# Tuning an antibody against a DUF3906 protein

A lysine sits on a loop of this DUF3906 domain-containing protein from Bacillaceae, beside a phenylalanine. The binding site also takes in a short helix bearing an aspartate, and the neighboring strands. The binder was an antibody Fv. All structures and binding changes described here were computed, not observed in experiments.

Target: MNTYRIQMNCGQIAYLCDFFSQYEDEQIQTVLLSANRVQAVFEAKTPLDIEEAVKHLKQVFQLSKFGPGLYFTIKNM

Starting antibody: VH: QVQLQESGPGLVKPSETLSLTCTVSGSPLSLLTIHWVRQPPGKGLEGLGVIYVVGNTHYNSALMSRVTISKDNSKSQVSLKMSSLTAADTAVYYCARGNDSKGFQVWGQGTTVTVSS VL: DIQMTQSPSSLSASLGDRVTISCSASQGIGNYLNWYQQKPDGTVKLLIYYTSRLYSGVPSRFSGSGSGTDYTLTISSLQPEDIATYYCQQDLGYIYTFGGGTKLEIK

Here is the predicted structure of the unmutated complex.
């Protein structure tokens, strides 16, 4: 089980905060640590390595209700 | 373990402003999206609006001119204000925790508001 | 606004029966459909979200299905504690709308 700090950026950061503030699926858990108007930082706990974790987070949000309409980035800190 | 508890005046007069408070425990309010829902006597559930994690809001279009939702993370409180009350606003008012597309997972027990002269 | 229509408005069934409640949306909602149980004392609980995902702690006798505009809640074997009113809800948009409810009683 790995713990990462994950930074997300979006002009509509509120939707990422809403989705990931206390997110959990079979692969990953995230908790919101901090946010401003365009950026948020999360703690992620997962058995995935960092590259797979970032890819998974991008995928789950892109497939969610608001993801297809938003331009966002997700990266390891 | 998130718990929500509504509180409010119970009885209010027509034309006045309703003020309700949802008090959150078991998790920091800064992590939660909170919705307000009401249920008139003998009727179904009606969503009033939402305040998201970072504080932005959306309101039911039929009510948006009269409803304001705000919060104070340091007090773990969400506020609902509704102006220009009429008898049609008599209902049980609930707050609920519902982060994006995962349903309203935690509900308060509700508080009854009666609008009467 | 997306209108949600539930049927039947009330239902009476025997213990152990399979119970089915229908919910119809005025437009396609992409499986963004939730089910709630409201007990007679007013307590509301989530049963199912995103059409078929069972919320934690909900008994496995509850299940959901559907797509597009038509969705179904099923109770495979009715238990005494299932006396309640059931609501569907769409959460596709910013403001979520509920069905009119289905009151379930035991014969």
């Amino acid at each position: 089980m790995n713990t990462y700090r994950i930074q997300m950026n979006c002009g509509q950061i509120a939707y990422l905060c809403d989705f990931f503030s206390q997110y959990e699926d079979e692969q990953i858990q995230t908790v919101l640590l901090s946010a401003n108007r365009v950026q948020a930082v999360f703690e992620a706990k997962t058995p995935l390595d960092i590259e797979e974790a970032v890819k998974h987070l991008k995928q789950v949000f892109q497939l969610s209700k608001f993801g297809p309409g938003l331009y966002f980035t997700i990266k390891n800190m | 373990q998130v718990q929500l508890q509504e509180s409010g005046p119970g009885l209010v007069k027509p034309s006045e402003t309703l003020s309700l408070t949802c008090t959150v425990s078991g998790s920091p309010l800064s992590l939660l999206t909170i919705h307000w829902v009401r249920q008139p006597p003998g009727k179904g559930l009606e969503g009033l609006g939402v305040i998201y994690v970072v504080g932005n809001t959306h309101y039911n279009s039929a009510l948006m001119s009269r409803v304001t939702i705000s919060k104070d993370n340091s007090k773990s409180q969400v506020s609902l204000k509704m102006s220009s009350l009429t008898a049609a606003d008599t209902a049980v008012y609930y707050c609920a925790r519902g982060n994006d597309s995962k349903g309203f997972q935690v509900w308060g027990q509700g508080t009854t508001v009666t609008v009467s002269s | 606004d997306i209108q949600m229509t539930q049927s039947p408005s009330s239902l009476s069934a025997s213990l152990g029966d399979r119970v089915t409640i229908s919910c119809s949306a005025s437009q396609g909602i992409g499986n963004y459909l939730n089910w709630y149980q409201q007990k007679p004392d007013g307590t509301v609980k989530l049963l199912i979200y995103y059409t078929s995902r069972l919320y934690s702690g909900v008994p496995s006798r509850f299940s959901g299905s559907g797509s597009g505009t038509d969705y179904t809640l099923t109770i495979s074997s009715l238990q005494p504690e299932d006396i309640a009113t059931y609501y569907c809800q769409q959460d596709l948009g910013y403001i979520y709308t509920f069905g009119g409810g289905t009151k379930l009683e035991i014969k």

H: and L: mark heavy- and light-chain residues, numbered sequentially along each chain; unprefixed residues are the target's. Each variant was compared with the baseline, the best design up to that point.

## 1. H:K102F, L:G93H and L:Y94L

H:Lys102 grazed Tyr23 and Glu24, L:Gly93 grazed Lys65, and L:Tyr94 hydrogen-bonded to Tyr15 and lay against Phe66. Replacing them was predicted to be harmless, and the baseline stayed. The antibody shifted: H:Phe102 met Phe19 and Tyr23, while L:Leu94 had no steady partner. Gains and losses may have cancelled.

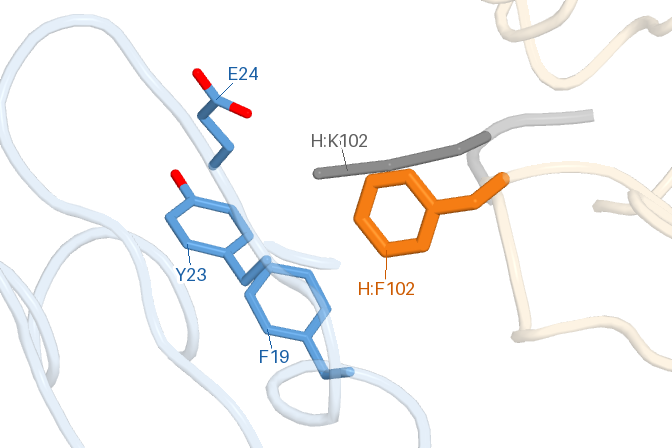
H:K102F near Phe19, Tyr23 and Glu24, with the old side chain gray, the new one orange and target residues blue. The close-ups each come from a single predicted structure, whose polar contacts are dashed; the discussion ignores those that don't recur across predictions.

## 2. L:L92F

L:Leu92, in CDR-L3, only brushed Lys65. With phenylalanine the design ranked about the same, and the change was dropped. The ring merely skimmed Lys65 and Phe66, probably burying little extra surface.

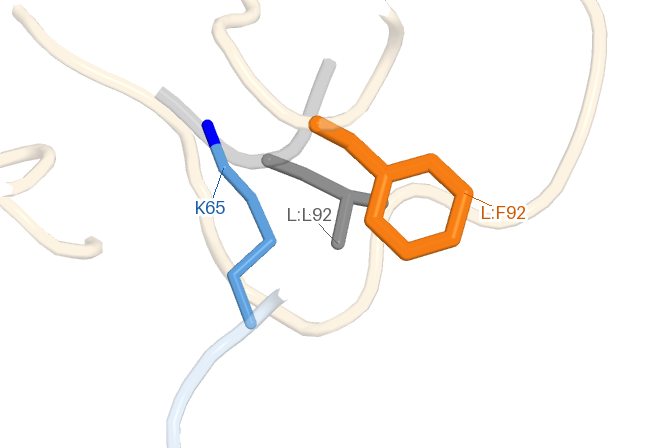
L:L92F beside Lys65.

## 3. H:N99E

In CDR-H3, H:Asn99 hydrogen-bonded to Ser21 and the backbone of Asp18. Glutamate brought a predicted gain and entered the baseline. It rested against Asp18 and hydrogen-bonded to Gln22, while H:Ser27 and H:Leu31 lost their hydrogen bonds. An acid beside Asp18 is an unlikely fit, so the benefit may have come from the surrounding rearrangement.

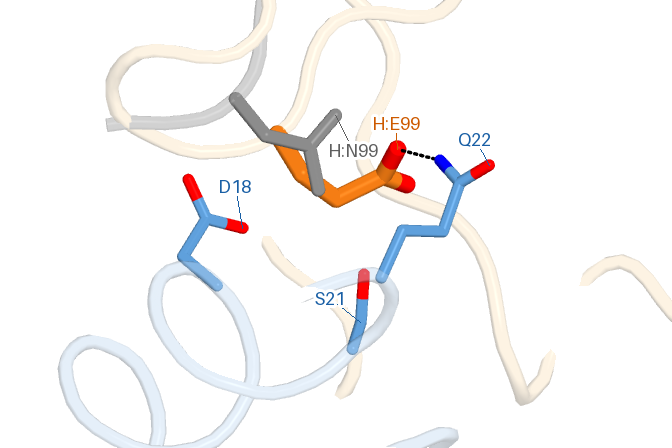
H:N99E with Asp18, Ser21 and Gln22.

## 4. L:L92F on the new baseline

L:Leu92 now lay against Lys65 and bonded to it through its backbone. Phenylalanine again left predicted binding about level and was not kept. The backbone bond survived, as it needs no particular side chain.

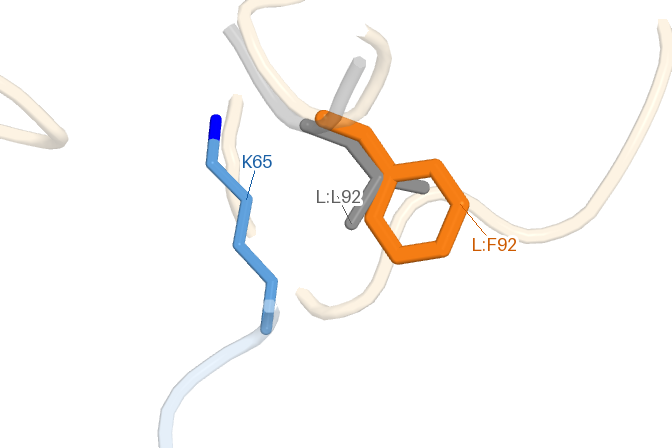
L:L92F and the target's Lys65.

## 5. L:D91S

L:Asp91 held Lys65 through a backbone hydrogen bond. The serine variant was a better predicted binder and became the baseline. That bond remained, so the acid was apparently unnecessary. Shedding charge near the acidic CDR-H3 may have helped, though the contacts do not establish this.

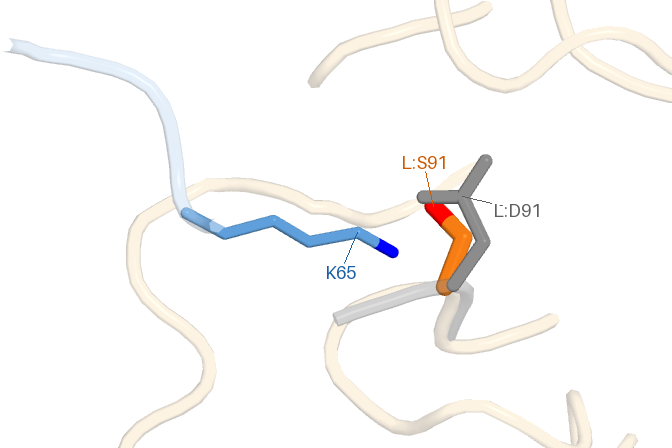
L:D91S next to Lys65.

## 6. H:D100S, H:Q105R and L:Y32S

H:Asp100 formed a salt bridge with Lys65 and touched Phe66, though it sat near the like-charged Asp18. H:Gln105 hydrogen-bonded to Gln22, and L:Tyr32 lay along Lys65, bonding to its backbone. The combination produced a large predicted loss and was discarded. H:Ser100 bonded to Asp18 and H:Arg105 touched Gln22, but the salt bridge and the tyrosine's contacts were gone. A loosened hold on Lys65 is a plausible cause, though no change was isolated.

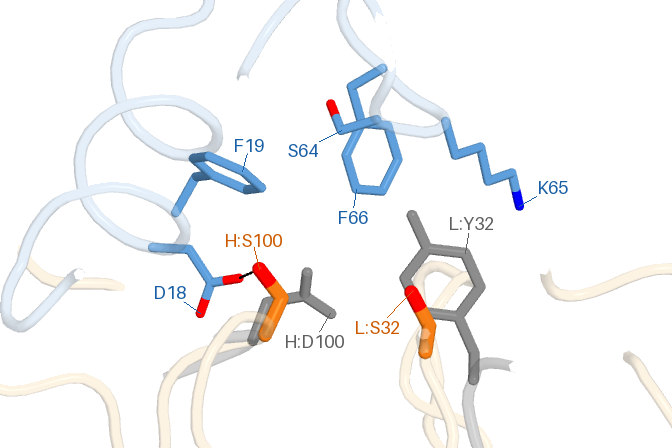
H:D100S and L:Y32S among Asp18, Phe19, Ser64, Lys65 and Phe66.

## 7. H:E99S, L:S91N and L:L92R

H:Glu99 touched Asp18 and Ser21 and bonded to Gln22, while L:Ser91 and L:Leu92 made backbone bonds to Lys65. This variant ranked better, and all three changes were carried forward. H:Ser99 stayed against Asp18, H:Arg97 took up bonding to Gln22, L:Asn91 kept its backbone bond, and L:Arg92 lay against Lys65. Removing an acid beside Asp18 may have contributed, but the credit cannot be divided.

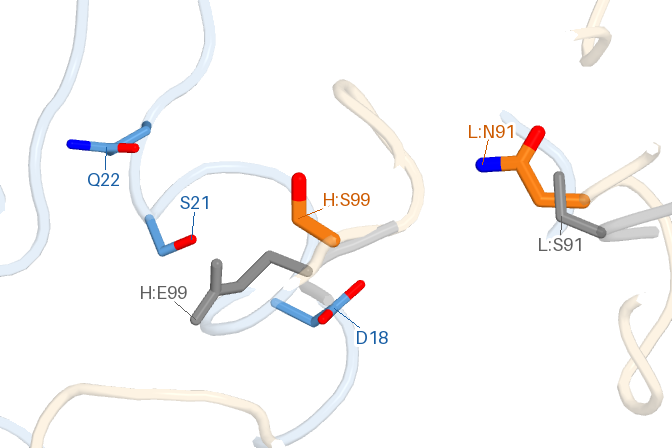
H:E99S and L:S91N, shown with Asp18, Ser21 and Gln22.

## 8. H:S99R, H:Q105L and L:R92W

H:Ser99 touched Asp18, H:Gln105 skimmed Gln22, and L:Arg92 leaned on Lys65. Changing them was expected to hurt badly, so the baseline stood. H:Leu105 remained peripheral and L:Trp92 contacted Lys65. H:Arg99 reached Gln22, against which H:Arg97 and H:Lys102 no longer rested. Crowding among these positive side chains is one possible explanation.

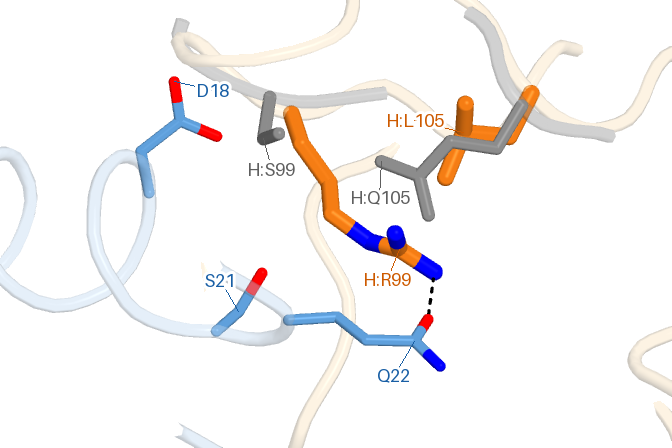
H:S99R and H:Q105L near Asp18, Ser21 and Gln22.

## 9. L:Y94E

The ring of L:Tyr94 rested on Phe66. Glutamate made a poorer predicted binder and was set aside. It still touched Phe66 and bonded to Tyr15, but H:Tyr52 and H:His58 lost their contacts with Tyr15. A charge probably suits this aromatic patch poorly.

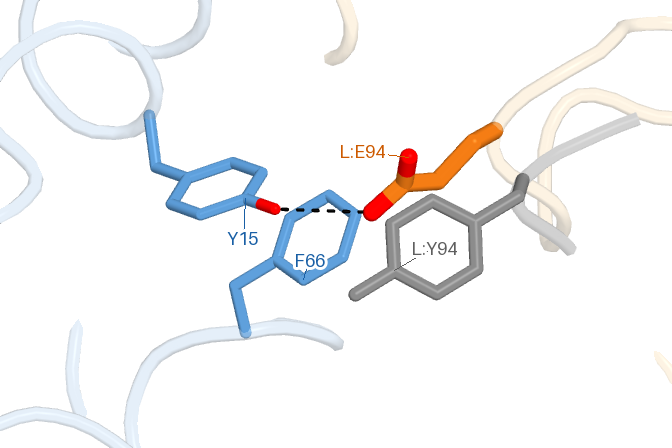
L:Y94E with Tyr15 and Phe66.

## 10. H:S101K

H:Ser101 nestled against Phe19 and Tyr23 and hydrogen-bonded to the Phe19 backbone. Lysine was predicted to be harmful and was not adopted. It touched both aromatic residues but lacked the hydrogen bond, suggesting that the short hydroxyl mattered.

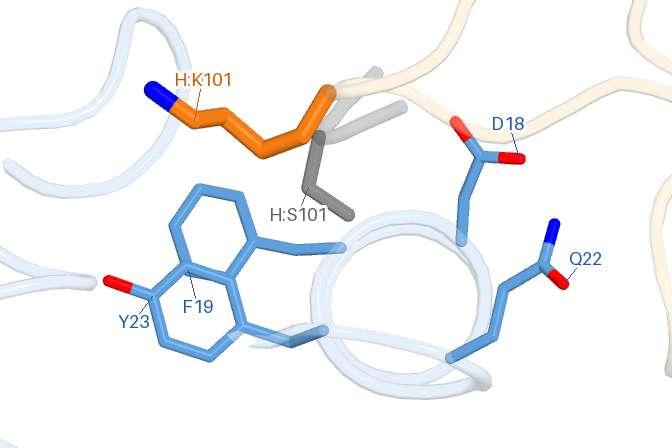
H:S101K among Asp18, Phe19, Gln22 and Tyr23.

## 11. H:D100Y

H:Asp100 paired with Lys65 and made a backbone bond to Asp18, despite their like charges. The tyrosine variant ranked far worse and was dropped. Tyrosine touched Asp18, Phe19, Lys65 and Phe66, yet could not form the salt bridge. As that bridge also vanished in variant 6, it seems to have been worth more than broader contact.

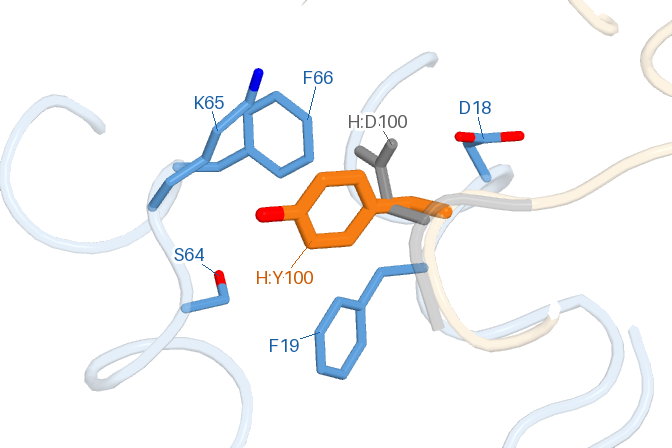
H:D100Y with Asp18, Phe19, Ser64, Lys65 and Phe66.

## 12. H:S101G, L:R92L and L:Y94F

H:Ser101 bonded to the Phe19 backbone, L:Arg92 touched Lys65, and L:Tyr94 touched Phe66. Their replacement gave a steep predicted loss, leaving the baseline in place. L:Leu92 and L:Phe94 stayed engaged with the target, whereas H:Gly101 hardly reached Asp18 and Phe19. The missing serine is a reasonable suspect, although it was not changed alone here.

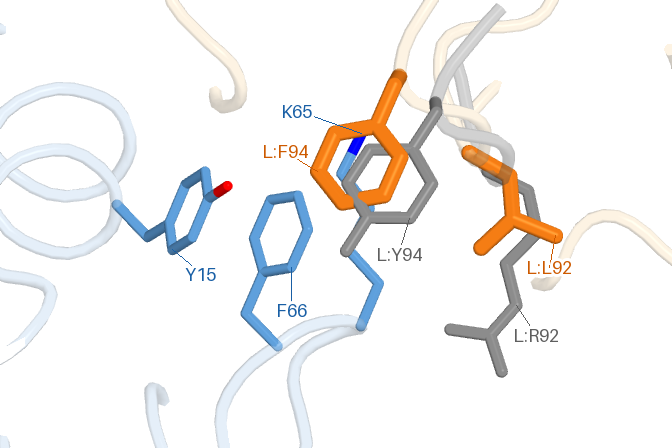
L:Y94F and L:R92L beside Tyr15, Lys65 and Phe66.

## 13. H:L31D

H:Leu31, in CDR-H1, sat against Leu32 on a target strand. Aspartate was expected to hurt greatly and was not retained. It only grazed Leu32 and Leu33, probably because a short, charged side chain cannot replace a hydrophobic contact.

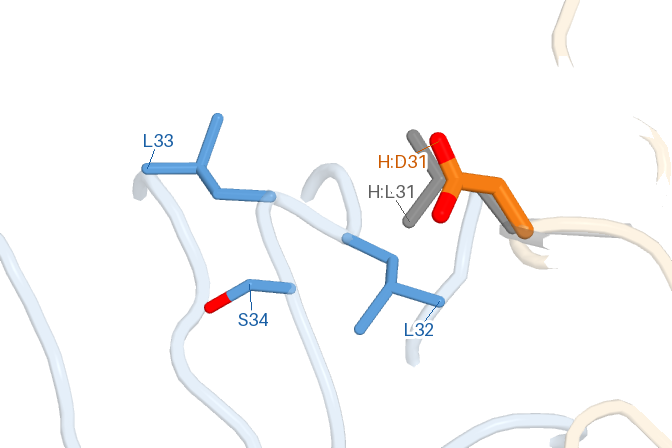
H:L31D facing Leu32, Leu33 and Ser34.

## 14. H:S101D

H:Ser101 lay by Phe19 and Tyr23, bonded to the former's backbone. With aspartate the design was a much poorer predicted binder and was discarded. The new residue scarcely met either one, and H:Arg97 lost Gln22. Like lysine and glycine, aspartate lacked serine's hydrogen bond, and it probably also suffered from the nearby acids.

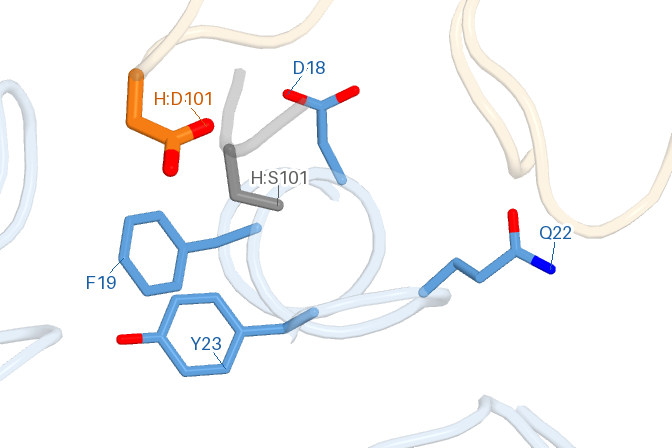
H:S101D near Asp18, Phe19, Gln22 and Tyr23.

## 15. L:N91Y

L:Asn91 bonded to Lys65 through its backbone. Tyrosine was predicted to be harmless but no improvement, so asparagine stayed. The bond persisted, as with every residue tried here, suggesting that this position accepts neutral side chains of quite different sizes.

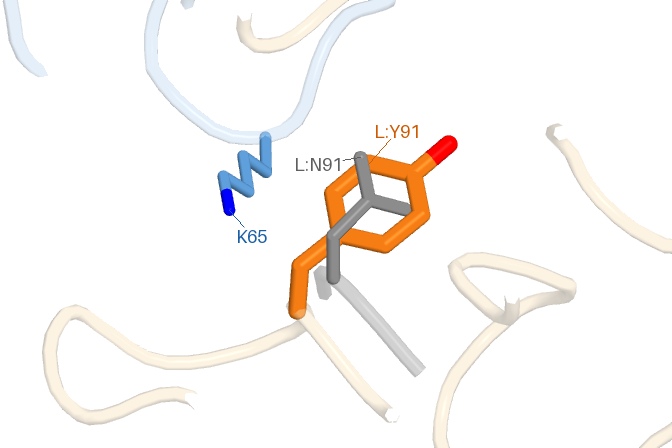
L:N91Y alongside Lys65.

## 16. L:Y32H

L:Tyr32, in CDR-L1, flanked Lys65 and hydrogen-bonded to its backbone. Histidine ranked worse and was not kept. Like serine in variant 6, it made no steady target contact, probably because it lacks tyrosine's reach.

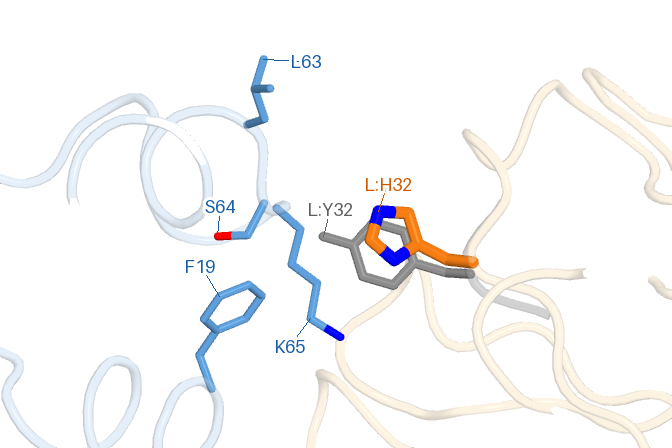
L:Y32H with Phe19, Leu63, Ser64 and Lys65.

## The resulting design

Variant 7 was the best overall, differing from the start by H:N99S, L:D91N and L:L92R. It was a far better predicted binder than the starting antibody, with a confidently modelled interface.

Final antibody: VH: QVQLQESGPGLVKPSETLSLTCTVSGSPLSLLTIHWVRQPPGKGLEGLGVIYVVGNTHYNSALMSRVTISKDNSKSQVSLKMSSLTAADTAVYYCARGSDSKGFQVWGQGTTVTVSS VL: DIQMTQSPSSLSASLGDRVTISCSASQGIGNYLNWYQQKPDGTVKLLIYYTSRLYSGVPSRFSGSGSGTDYTLTISSLQPEDIATYYCQQNRGYIYTFGGGTKLEIK

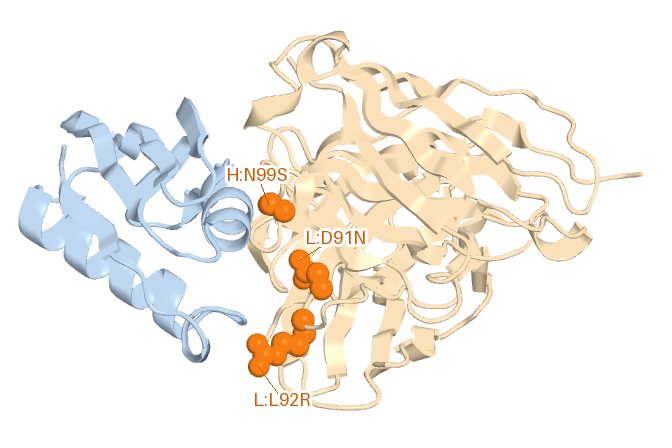
The final complex, with the target pale blue, the binder pale orange and side chains that differ from the start as orange spheres.

## What this target wants

The predictions favor surrounding Lys65 with an aspartate at H:100 for a salt bridge, a tyrosine at L:32, and backbone hydrogen bonds from CDR-L3. A neutral residue was preferred at L:91, while L:92 tolerated both leucine and phenylalanine and ended as arginine.

Elsewhere, they favor serine at H:101 to bond with the Phe19 backbone, a hydrophobic residue at H:31 against Leu32, and an uncharged one at L:94 by Phe66. The best design also had a small serine at H:99, with H:Thr33 bonding to Asp18, H:Arg97 to Gln22, and CDR-H2 covering the helix, although these roles were not tested separately.

The predictions argue against acids at H:31 or L:94, either charge at H:101, a shorter side chain at L:32, and giving up the Lys65 salt bridge for a larger contact surface.